Designing a minibinder against a phosphoesterase RecJ domain protein

The target was the phosphoesterase RecJ domain protein of Syntrophaceticus schinkii, or possibly one domain of it.

Target sequence: MTGLIVDTKRFTFSTSDRTFRIAAQLMEAGADQALLRELFTDKLEVMLYRARILQNVELAFGRFAVAGYDEPMDGARVAASRAADTLLEIAGVAASFAFYPLDGGVGVSARSAGSVNVHRIMEKMGGGGHFSVAAAQLKGVTMREAHSQLLEILKEEQEEE

Starting binder: SKAEGIFKELKEMVKILISDPDISSAEIASTLSDFIEILIDVKEAADEEDKEGIEKILEFADEMFEAAREGDLDKIEEILEEN

This is the structural model for those sequences.
């Protein structure tokens, strides 16, 4: 049983140590400290907030999962990011989008199952990323307004297929 | 450069993740999407001369995210070896 005990200790220590090292590099490059802290902490309130986002899911045009929750919370962005990952697991979903509130605006996390360029969609909302993972933060809009803007963009994407 | 430091640490982290039998491909994908979210912010805040390097890291992480979602750890290893 020596190998099991050693492997357990190595997995826990190694994963934690590597995570801290990459976080340090990102902080030196300007990453937000609070966001990094939320990513490395599994808080019950973040898990419950994520569940609220998932409960609000709607399918747009039969292939886009769109969800959100409009109650302010410090971990809302992390909850939305993880909700978008989970929404992608729904059968028939080609892309997922999860909205969360910001002070003075709205954020959105986007994921693609491989056939939708979410970078292109998020750029139209002032954001960025890459083909499969992208995001945007919109100032001066309500979540309803951001949702409507996304639906118009998705309508165009559907028609170009 | 800052982009080089981030790239090196991301490669090392992914090598450890794919070699750990207790870490699922879904967990690897989630870890990658978390870091891509941060990298989007970092690129936006970066000087113009650093943006190209950060963009290459985004492309690299995005390819691995796609492979991890498909459960294709061999593809992740191939991507690491080519970069």
């Amino acid at each position: 049983m020596t190998g099991l005990i050693v492997d357990t200790k190595r997995f826990t220590f190694s994963t934690s140590d590597r995570t801290f090292r990459i976080a340090a590099q990102l902080m030196e490059a300007g990453a937000d400290q609070a966001l990094l802290r939320e990513l490395f902490t599994d808080k019950l309130e973040v898990m419950l907030y994520r569940a609220r986002i998932l409960q609000n899911v709607e399918l747009a045009f039969g292939r886009f999962a769109v969800a959100g929750y409009d109650e302010p919370m410090d971990g809302a962005r992390v909850a939305a990011s993880r909700a978008a990952d989970t929404l992608l697991e729904i059968a028939g979903v080609a892309a997922s989008f999860a909205f969360y509130p910001l002070d003075g605006g709205v954020g959105v996390s986007a994921r693609s199952a491989g056939s939708v360029n979410v970078h292109r969609i998020m750029e139209k909302m002032g954001g960025g990323g890459h083909f499969s993972v992208a995001a945007a933060q919109l100032k001066g809009v309500t979540m309803r307004e951001a949702h409507s803007q996304l639906l118009e963009i998705l309508k165009e994407e559907q028609e170009e297929e | 450069s800052k982009a080089e430091g981030i790239f090196k640490e991301l490669k090392e982290m992914v090598k450890i993740l794919i070699s750990d039998p207790d870490i699922s491909s879904a967990e690897i994908a989630s870890t990658l999407s978390d870091f891509i979210e941060i990298l989007i912010d970092v690129k936006e805040a970066a000087d113009e001369e650093d943006k190209e390097g950060i963009e290459k890291i985004l492309e690299f992480a995005d390819e691995m995210f796609e492979a991890a979602r498909e459960g294709d750890l061999d593809k992740i290893e191939e991507i690491l070896e080519e970069n």

Every structure and binding outcome here was computed, and nothing was measured.

Trial 1. Two binder residues were mutated, glutamate 37 to histidine and glutamate 59 to tyrosine. Glu37, in the second helix, had formed salt bridges with target Arg77 and Arg111 and a hydrogen bond with Ser109. Glu59, in the third, had rested against target His130. In silico, the pair lowered affinity sharply, and the starting design remained the reference. No reliable complex emerged. Losing a negative charge between two arginines was a plausible cause, although the tyrosine could have contributed.

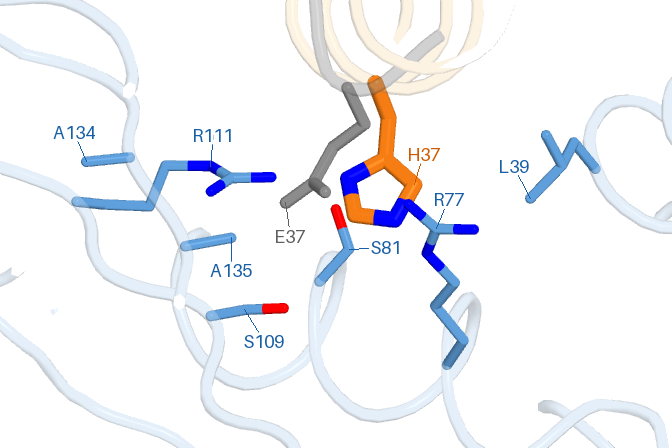
Glutamate 37 to histidine near target Arg77, Ser109 and Arg111, with the old side chain gray, the new one orange and target residues blue. In every panel, a dashed line is a polar contact in that particular model; only those that persist from model to model count as bonds in the text.

Trial 2. The mutations were serine 33 to glycine and phenylalanine 65 to tryptophan. Ser33, in the second helix, had hydrogen-bonded to target Asp85 and touched Arg111 and Val133. Phe65, in the third, had lain against target Ser132 and Val133. Binding was predicted to improve, and this variant became the reference. Trp65 kept those contacts and added target Leu88 and Arg111, while Gly33 only grazed the target. The wider ring may have buried more surface, or glycine may have made room; their effects were not separated.

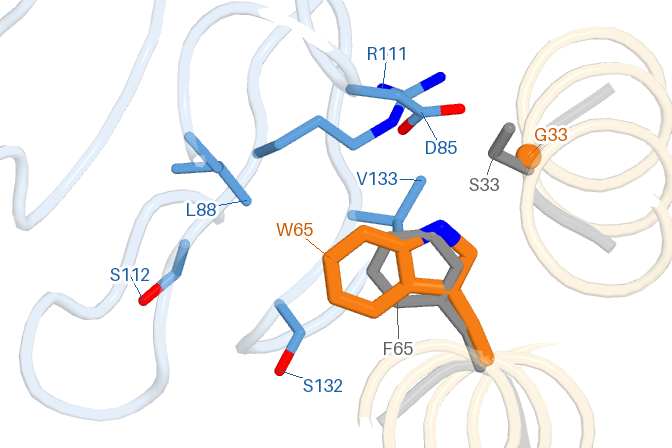
Phenylalanine 65 to tryptophan and serine 33 to glycine, with target Asp85, Leu88, Arg111 and Val133.

Trial 3. Next came aspartate 34 to leucine and isoleucine 38 to tyrosine, both in the second helix. Asp34 had bonded to target Ser81 and Arg82, and Ile38 had nestled among target Leu26, Leu35, Leu36 and Leu39. Carrying both, the design was predicted to be a stronger binder and became the reference. It settled in a different position, with Leu34 against target Phe20 and Tyr38 lacking a consistent partner. A new hydrophobic contact may have helped, but so much was given up that the contacts did not explain the gain.

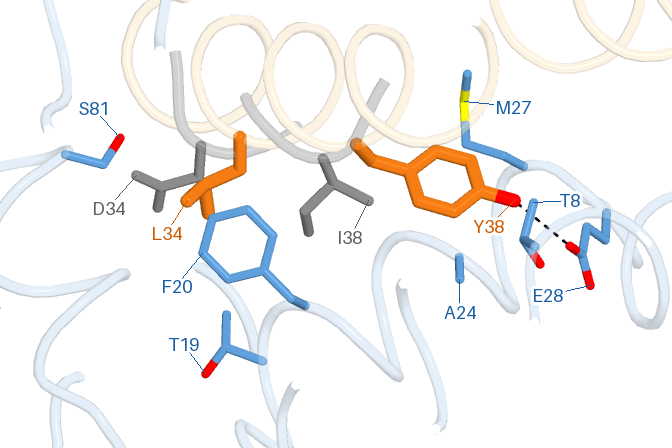
Isoleucine 38 to tyrosine and aspartate 34 to leucine, with target Phe20, Ala24, Met27 and Ser81.

Trial 4. This trial combined alanine 45 to methionine with glutamate 55 to serine. Ala45, in the second helix, had no regular partner, and Glu55, in the third, had only brushed target His119, Gly129 and His130. In the model, the pair seemed not to matter for binding, and neither was kept. Met45 reached target Phe11, while Ser55 made no lasting contact. Both positions were probably peripheral.

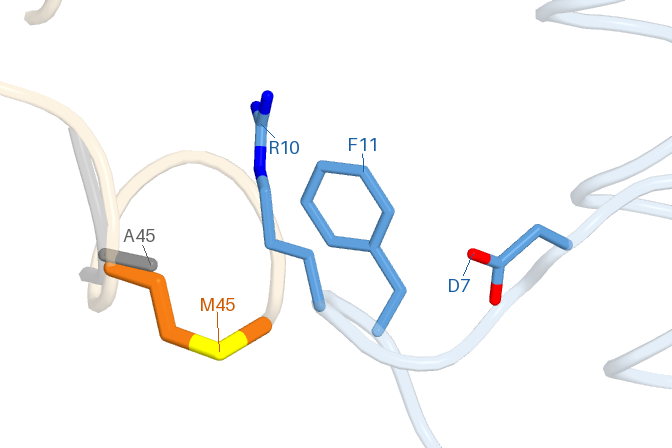
Alanine 45 to methionine, with target Asp7, Arg10 and Phe11.

Trial 5. The mutations were lysine 2 to histidine and isoleucine 36 to tyrosine. Lys2, in the first helix, had no stable contact, while Ile36, in the second, had leaned on target Val133. Relative to the reference, predicted binding was severely impaired, and the variant was dropped. His2 touched target Glu28 and Ala29, and Tyr36 added Gly129 and a hydrogen bond to the His130 backbone. However, the binder moved, its Ile40 lost target Gly128 and Ala135, and its Asp62 lost a hydrogen bond to target Ser132. The ring may have been too bulky beside this target loop.

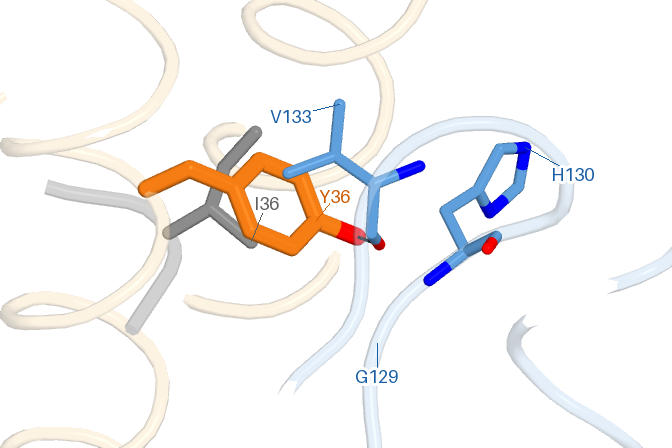
Isoleucine 36 to tyrosine, with target Gly129, His130 and Val133.

Trial 6. Here the changes were glutamate 37 to aspartate and tryptophan 65 to phenylalanine. Glu37 had bridged target Arg77 and Arg111, and Trp65 had covered target Leu88, Arg111, Ser132 and Val133. Computed binding deteriorated greatly, so the reference stood. Asp37 kept the salt bridge to Arg111 but lost the one to Arg77, and Phe65 no longer reached Leu88. Aspartate, one carbon shorter than glutamate, probably could not span both arginines.

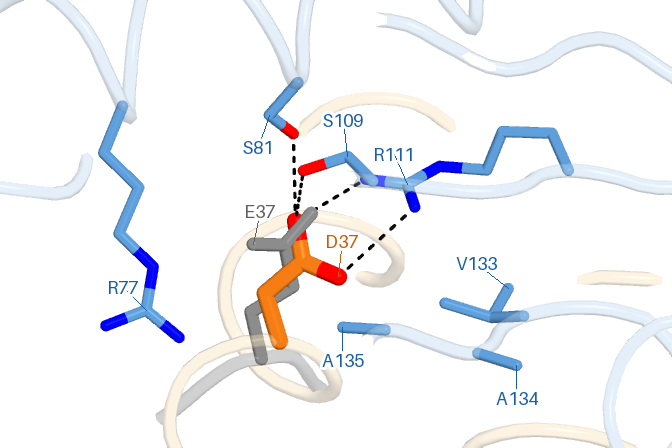
Glutamate 37 to aspartate, with target Arg77, Ser81, Ser109 and Arg111.

Trial 7. Tryptophan 65 to phenylalanine was now paired with glutamate 66 to arginine. Glu66 had hydrogen-bonded to target Ser132, beside the patch under Trp65. In silico, these mutations did not appreciably alter affinity, and they were set aside. Phe65 again lost target Leu88, Arg66 still touched Ser132, and binder Arg69 lost target Ala113. Unless Arg66 compensated, phenylalanine was acceptable here, which pointed to Asp37 as the main problem in trial 6.

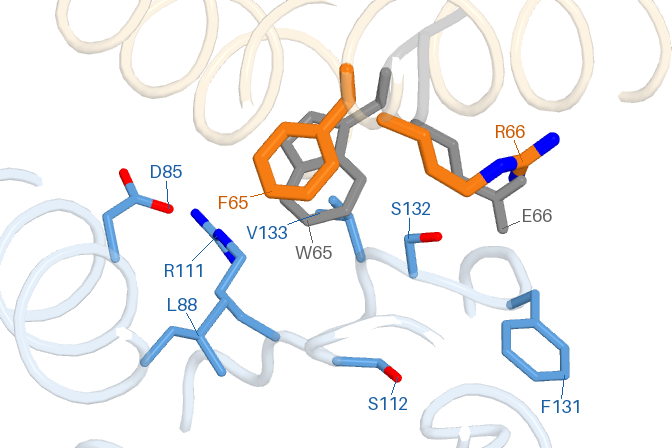
Tryptophan 65 to phenylalanine and glutamate 66 to arginine, with target Leu88, Arg111, Ser132 and Val133.

Trial 8. The mutations were isoleucine 36 to phenylalanine and arginine 69 to serine. Ile36 had contacted target Val133, and Arg69, in the third helix, had lain along target Leu88 and Ala113. For this variant, modelled binding fell steeply, and it was discarded. Phe36 spread onto target Gly129 and His130, Ser69 made no regular contact, and the displaced binder lost the hold of Glu66 on target Ser132. The parallel with trial 5 suggested that a ring fitted position 36 poorly, though shortening Arg69 may also have mattered.

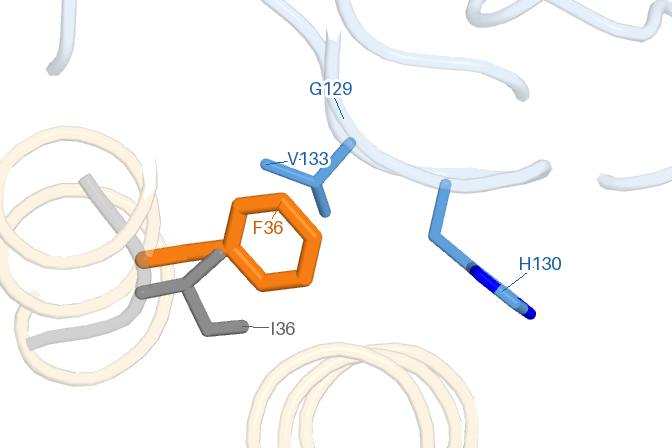
Isoleucine 36 to phenylalanine, with target Gly129, His130 and Val133.

Trial 9. This trial joined glutamate 37 to glutamine with tryptophan 65 to lysine. Both original residues had contacted target Arg111, Glu37 by a salt bridge and Trp65 through its ring. With these mutations, the design was predicted to be a far weaker binder than the reference and was not kept. It could not be placed reliably on the target. Glutamine preserved length but removed charge, while lysine replaced a ring with a positive charge near an arginine. Either could have been responsible.

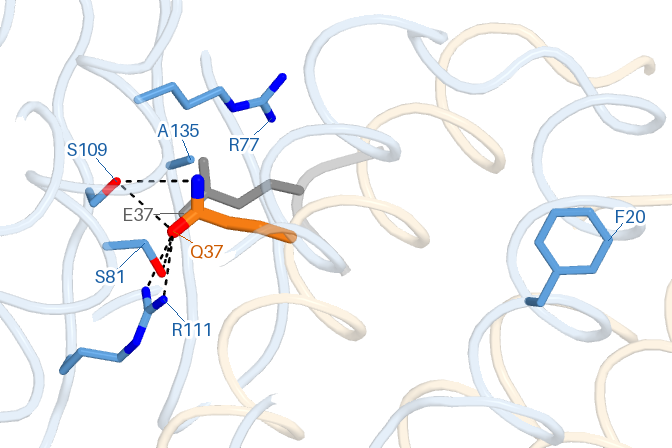
Glutamate 37 to glutamine, with target Arg77, Ser109 and Arg111.

Trial 10. The changes were tyrosine 38 to leucine and aspartate 41 to glutamine, both in the second helix. Tyr38 had no consistent partner, whereas Asp41 had formed a salt bridge with target Arg77. In the prediction, the pair seemed to hurt binding, and the reference was retained. The binder shifted, both new residues touched target Leu35, and Gln41 hydrogen-bonded to target Arg77 and Gln137. Losing either the ring or the charge could have outweighed these additions.

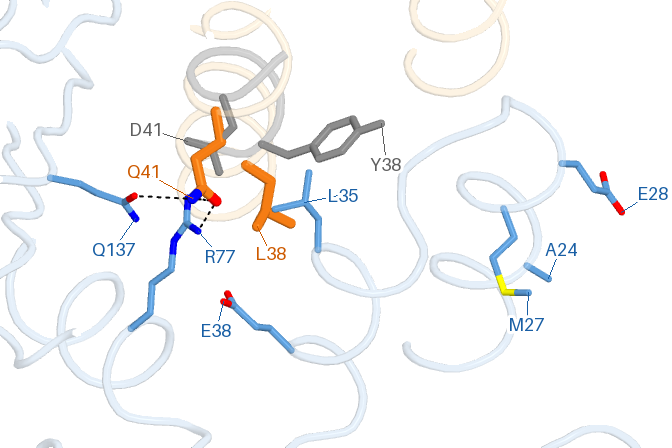
Tyrosine 38 to leucine and aspartate 41 to glutamine, with target Leu35, Glu38, Arg77 and Gln137.

Trial 11. Aspartate 41 to glutamine returned, together with isoleucine 6 to valine. Asp41 had paired with target Arg77, while Ile6, in the first helix, had no dependable contact. Against the reference, predicted binding was essentially unchanged, and neither mutation was adopted. Val6 stayed clear of the target, and Gln41 only skimmed target Arg77 and Gln137. This salt bridge therefore appeared dispensable, making the loss of Tyr38 the likelier cause in trial 10, although the contacts did not show why.

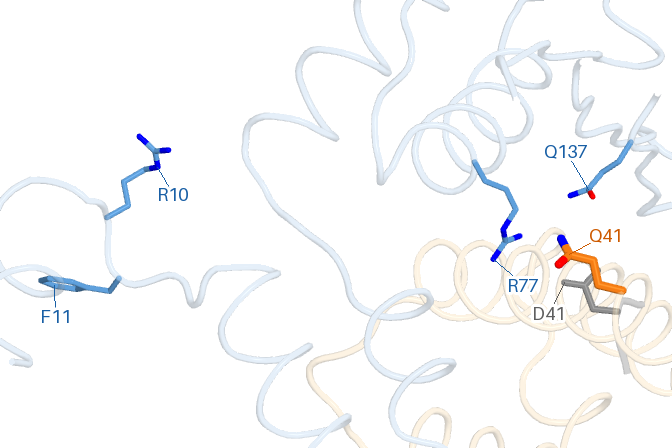
Aspartate 41 to glutamine, with target Arg77 and Gln137.

Trial 12. The mutations were isoleucine 23 to asparagine, in a loop, and phenylalanine 35 to leucine, in the second helix. Neither original residue had engaged the target consistently. Computed binding remained comparable, and the reference stood. Asn23 found no partner, and Leu35 brushed target Ile22. The binder moved, bringing Tyr38 against target Leu26 and Leu35, apparently without net benefit.

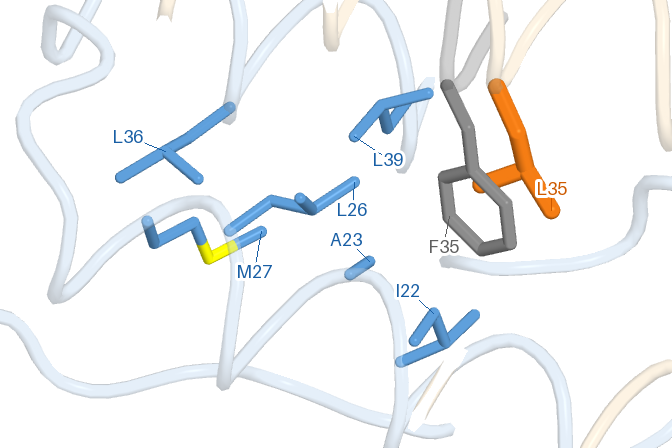
Phenylalanine 35 to leucine, with target Ile22, Leu26 and Leu39.

Trial 13. Two side chains were shortened, isoleucine 16 to alanine and valine 42 to alanine. Ile16, in the first helix, had touched target Gln33 and Leu36, while Val42, in the second, had no regular partner. In silico, affinity stayed about level, and the pair was not carried forward. Neither alanine held a contact in the repositioned binder, suggesting that those of Ile16 had contributed little.

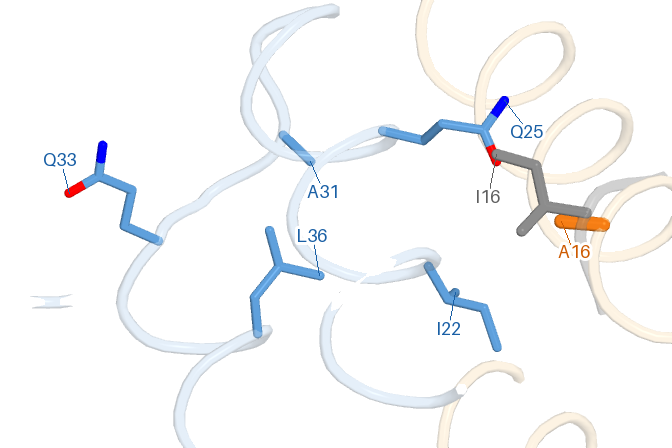
Isoleucine 16 to alanine, with target Gln33 and Leu36.

Trial 14. Next came lysine 2 to arginine and aspartate 22 to tryptophan. Lys2 had no stable contact, and Asp22, in a loop, had formed a salt bridge with target Arg37. For this variant, binding was expected to persist much as before, and the reference was retained. The binder moved, Arg2 hydrogen-bonded to the backbone of target Glu28, and Trp22 met target Phe11. The gains and the lost salt bridge may have cancelled, or all been minor.

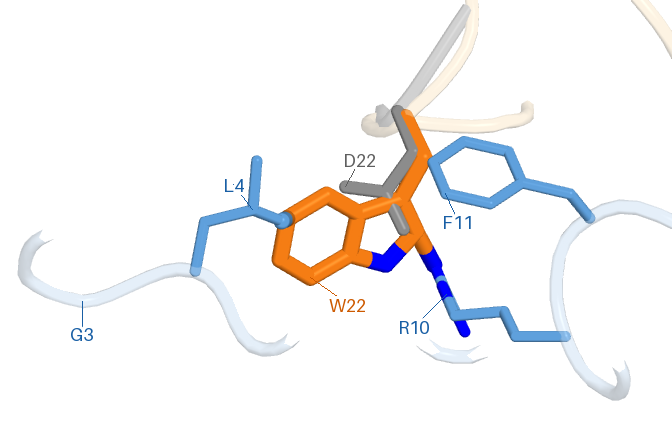
Aspartate 22 to tryptophan, with the old binder laid onto the new pose, near target Arg10 and Phe11.

Trial 15. This trial combined valine 42 to alanine with tryptophan 65 to tyrosine. Val42 had lacked a regular partner, and Trp65 had covered target Leu88, Arg111, Ser132 and Val133. Carrying both, the design was predicted to bind no differently from the reference, which stayed. Ala42 made no lasting contact. Tyr65 lost Leu88 but kept the others and hydrogen-bonded to target Asp85. Position 65 thus seemed to accept different aromatic rings, hinting that Gly33 had contributed in trial 2.

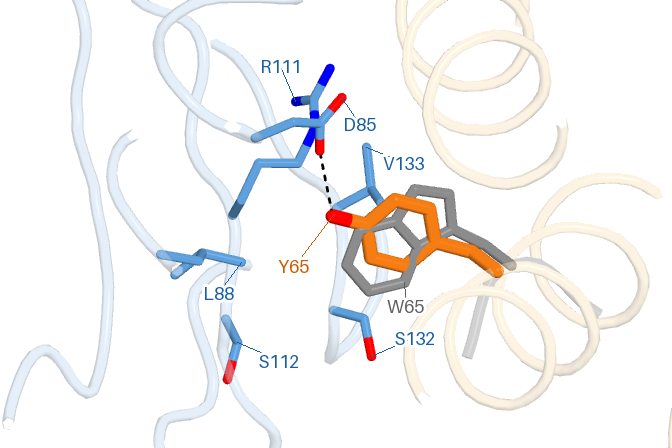
Tryptophan 65 to tyrosine, with target Asp85, Leu88, Arg111 and Val133.

Trial 16. The mutations were glutamate 27 to glutamine and threonine 31 to aspartate, both early in the second helix. Glu27 had no consistent contact, and Thr31 had only grazed target Leu39 and Phe40. In the model, the pair seemed to help binding, and the variant became the reference. Asp31 lay against target Phe13 and hydrogen-bonded to both the backbone and side chain of Ser14, which Gln27 brushed. As the binder resettled, its Glu9 formed a salt bridge with target Arg18. The carboxylate probably anchored this target loop, although neither mutation was tested alone.

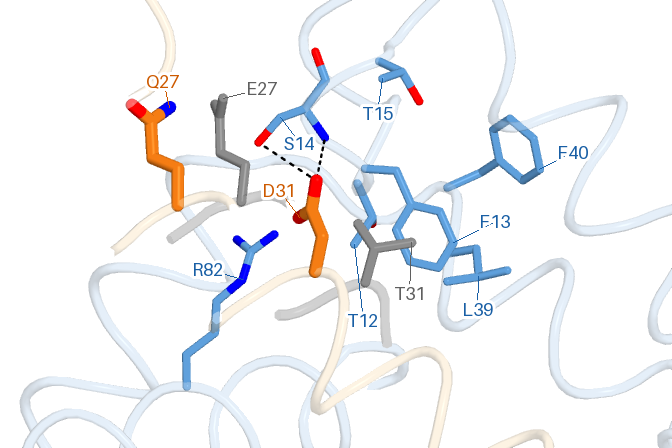
Threonine 31 to aspartate and glutamate 27 to glutamine, with target Phe13, Ser14, Leu39 and Phe40.

The best design was that of trial 16, carrying Gln27, Asp31, Gly33, Leu34, Tyr38 and Trp65. Its interface was modelled with confidence, and it was predicted to bind far better than the starting design.

Final binder: SKAEGIFKELKEMVKILISDPDISSAQIASDLGLFIEYLIDVKEAADEEDKEGIEKILEFADEMWEAAREGDLDKIEEILEEN

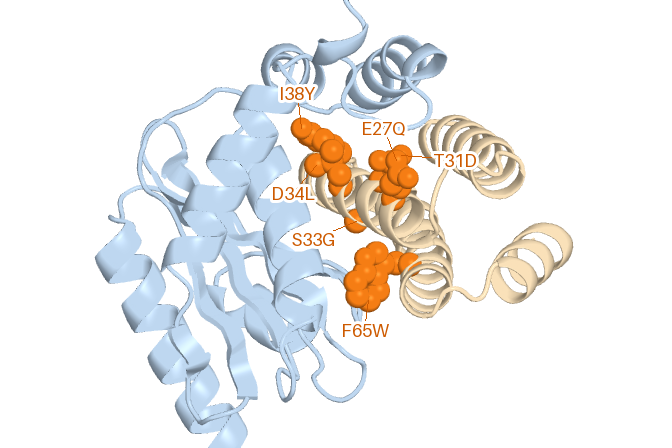
The whole final complex, with the target pale blue, the binder pale orange and side chains that differ from the start as orange spheres.

The predictions most consistently favored glutamate at binder position 37, with the charge and reach to join target Arg77 and Arg111. They also favored a compact hydrophobic residue at 36 against target Val133, and an aromatic ring at 65 over target Arg111, Ser132 and Val133, with glycine at 33. Binder Ile40 and Asp62, never mutated, held the target stretch from Gly128 to Ala135.

Elsewhere, the predictions favored aspartate at 31 for target Ser14, accompanied by glutamine at 27. They favored leucine at 34, which finally met target Phe13 and Val78, and tyrosine at 38, which lay among target Leu26, Leu35, Leu39 and Arg77 and hydrogen-bonded to Glu38. Because mutations came in pairs, these individual assignments remained inferences. The changes to avoid, by the same predictions, were shortening or neutralizing Glu37, placing a ring at 36 and, less certainly, introducing lysine at 65, serine at 69 or leucine at 38.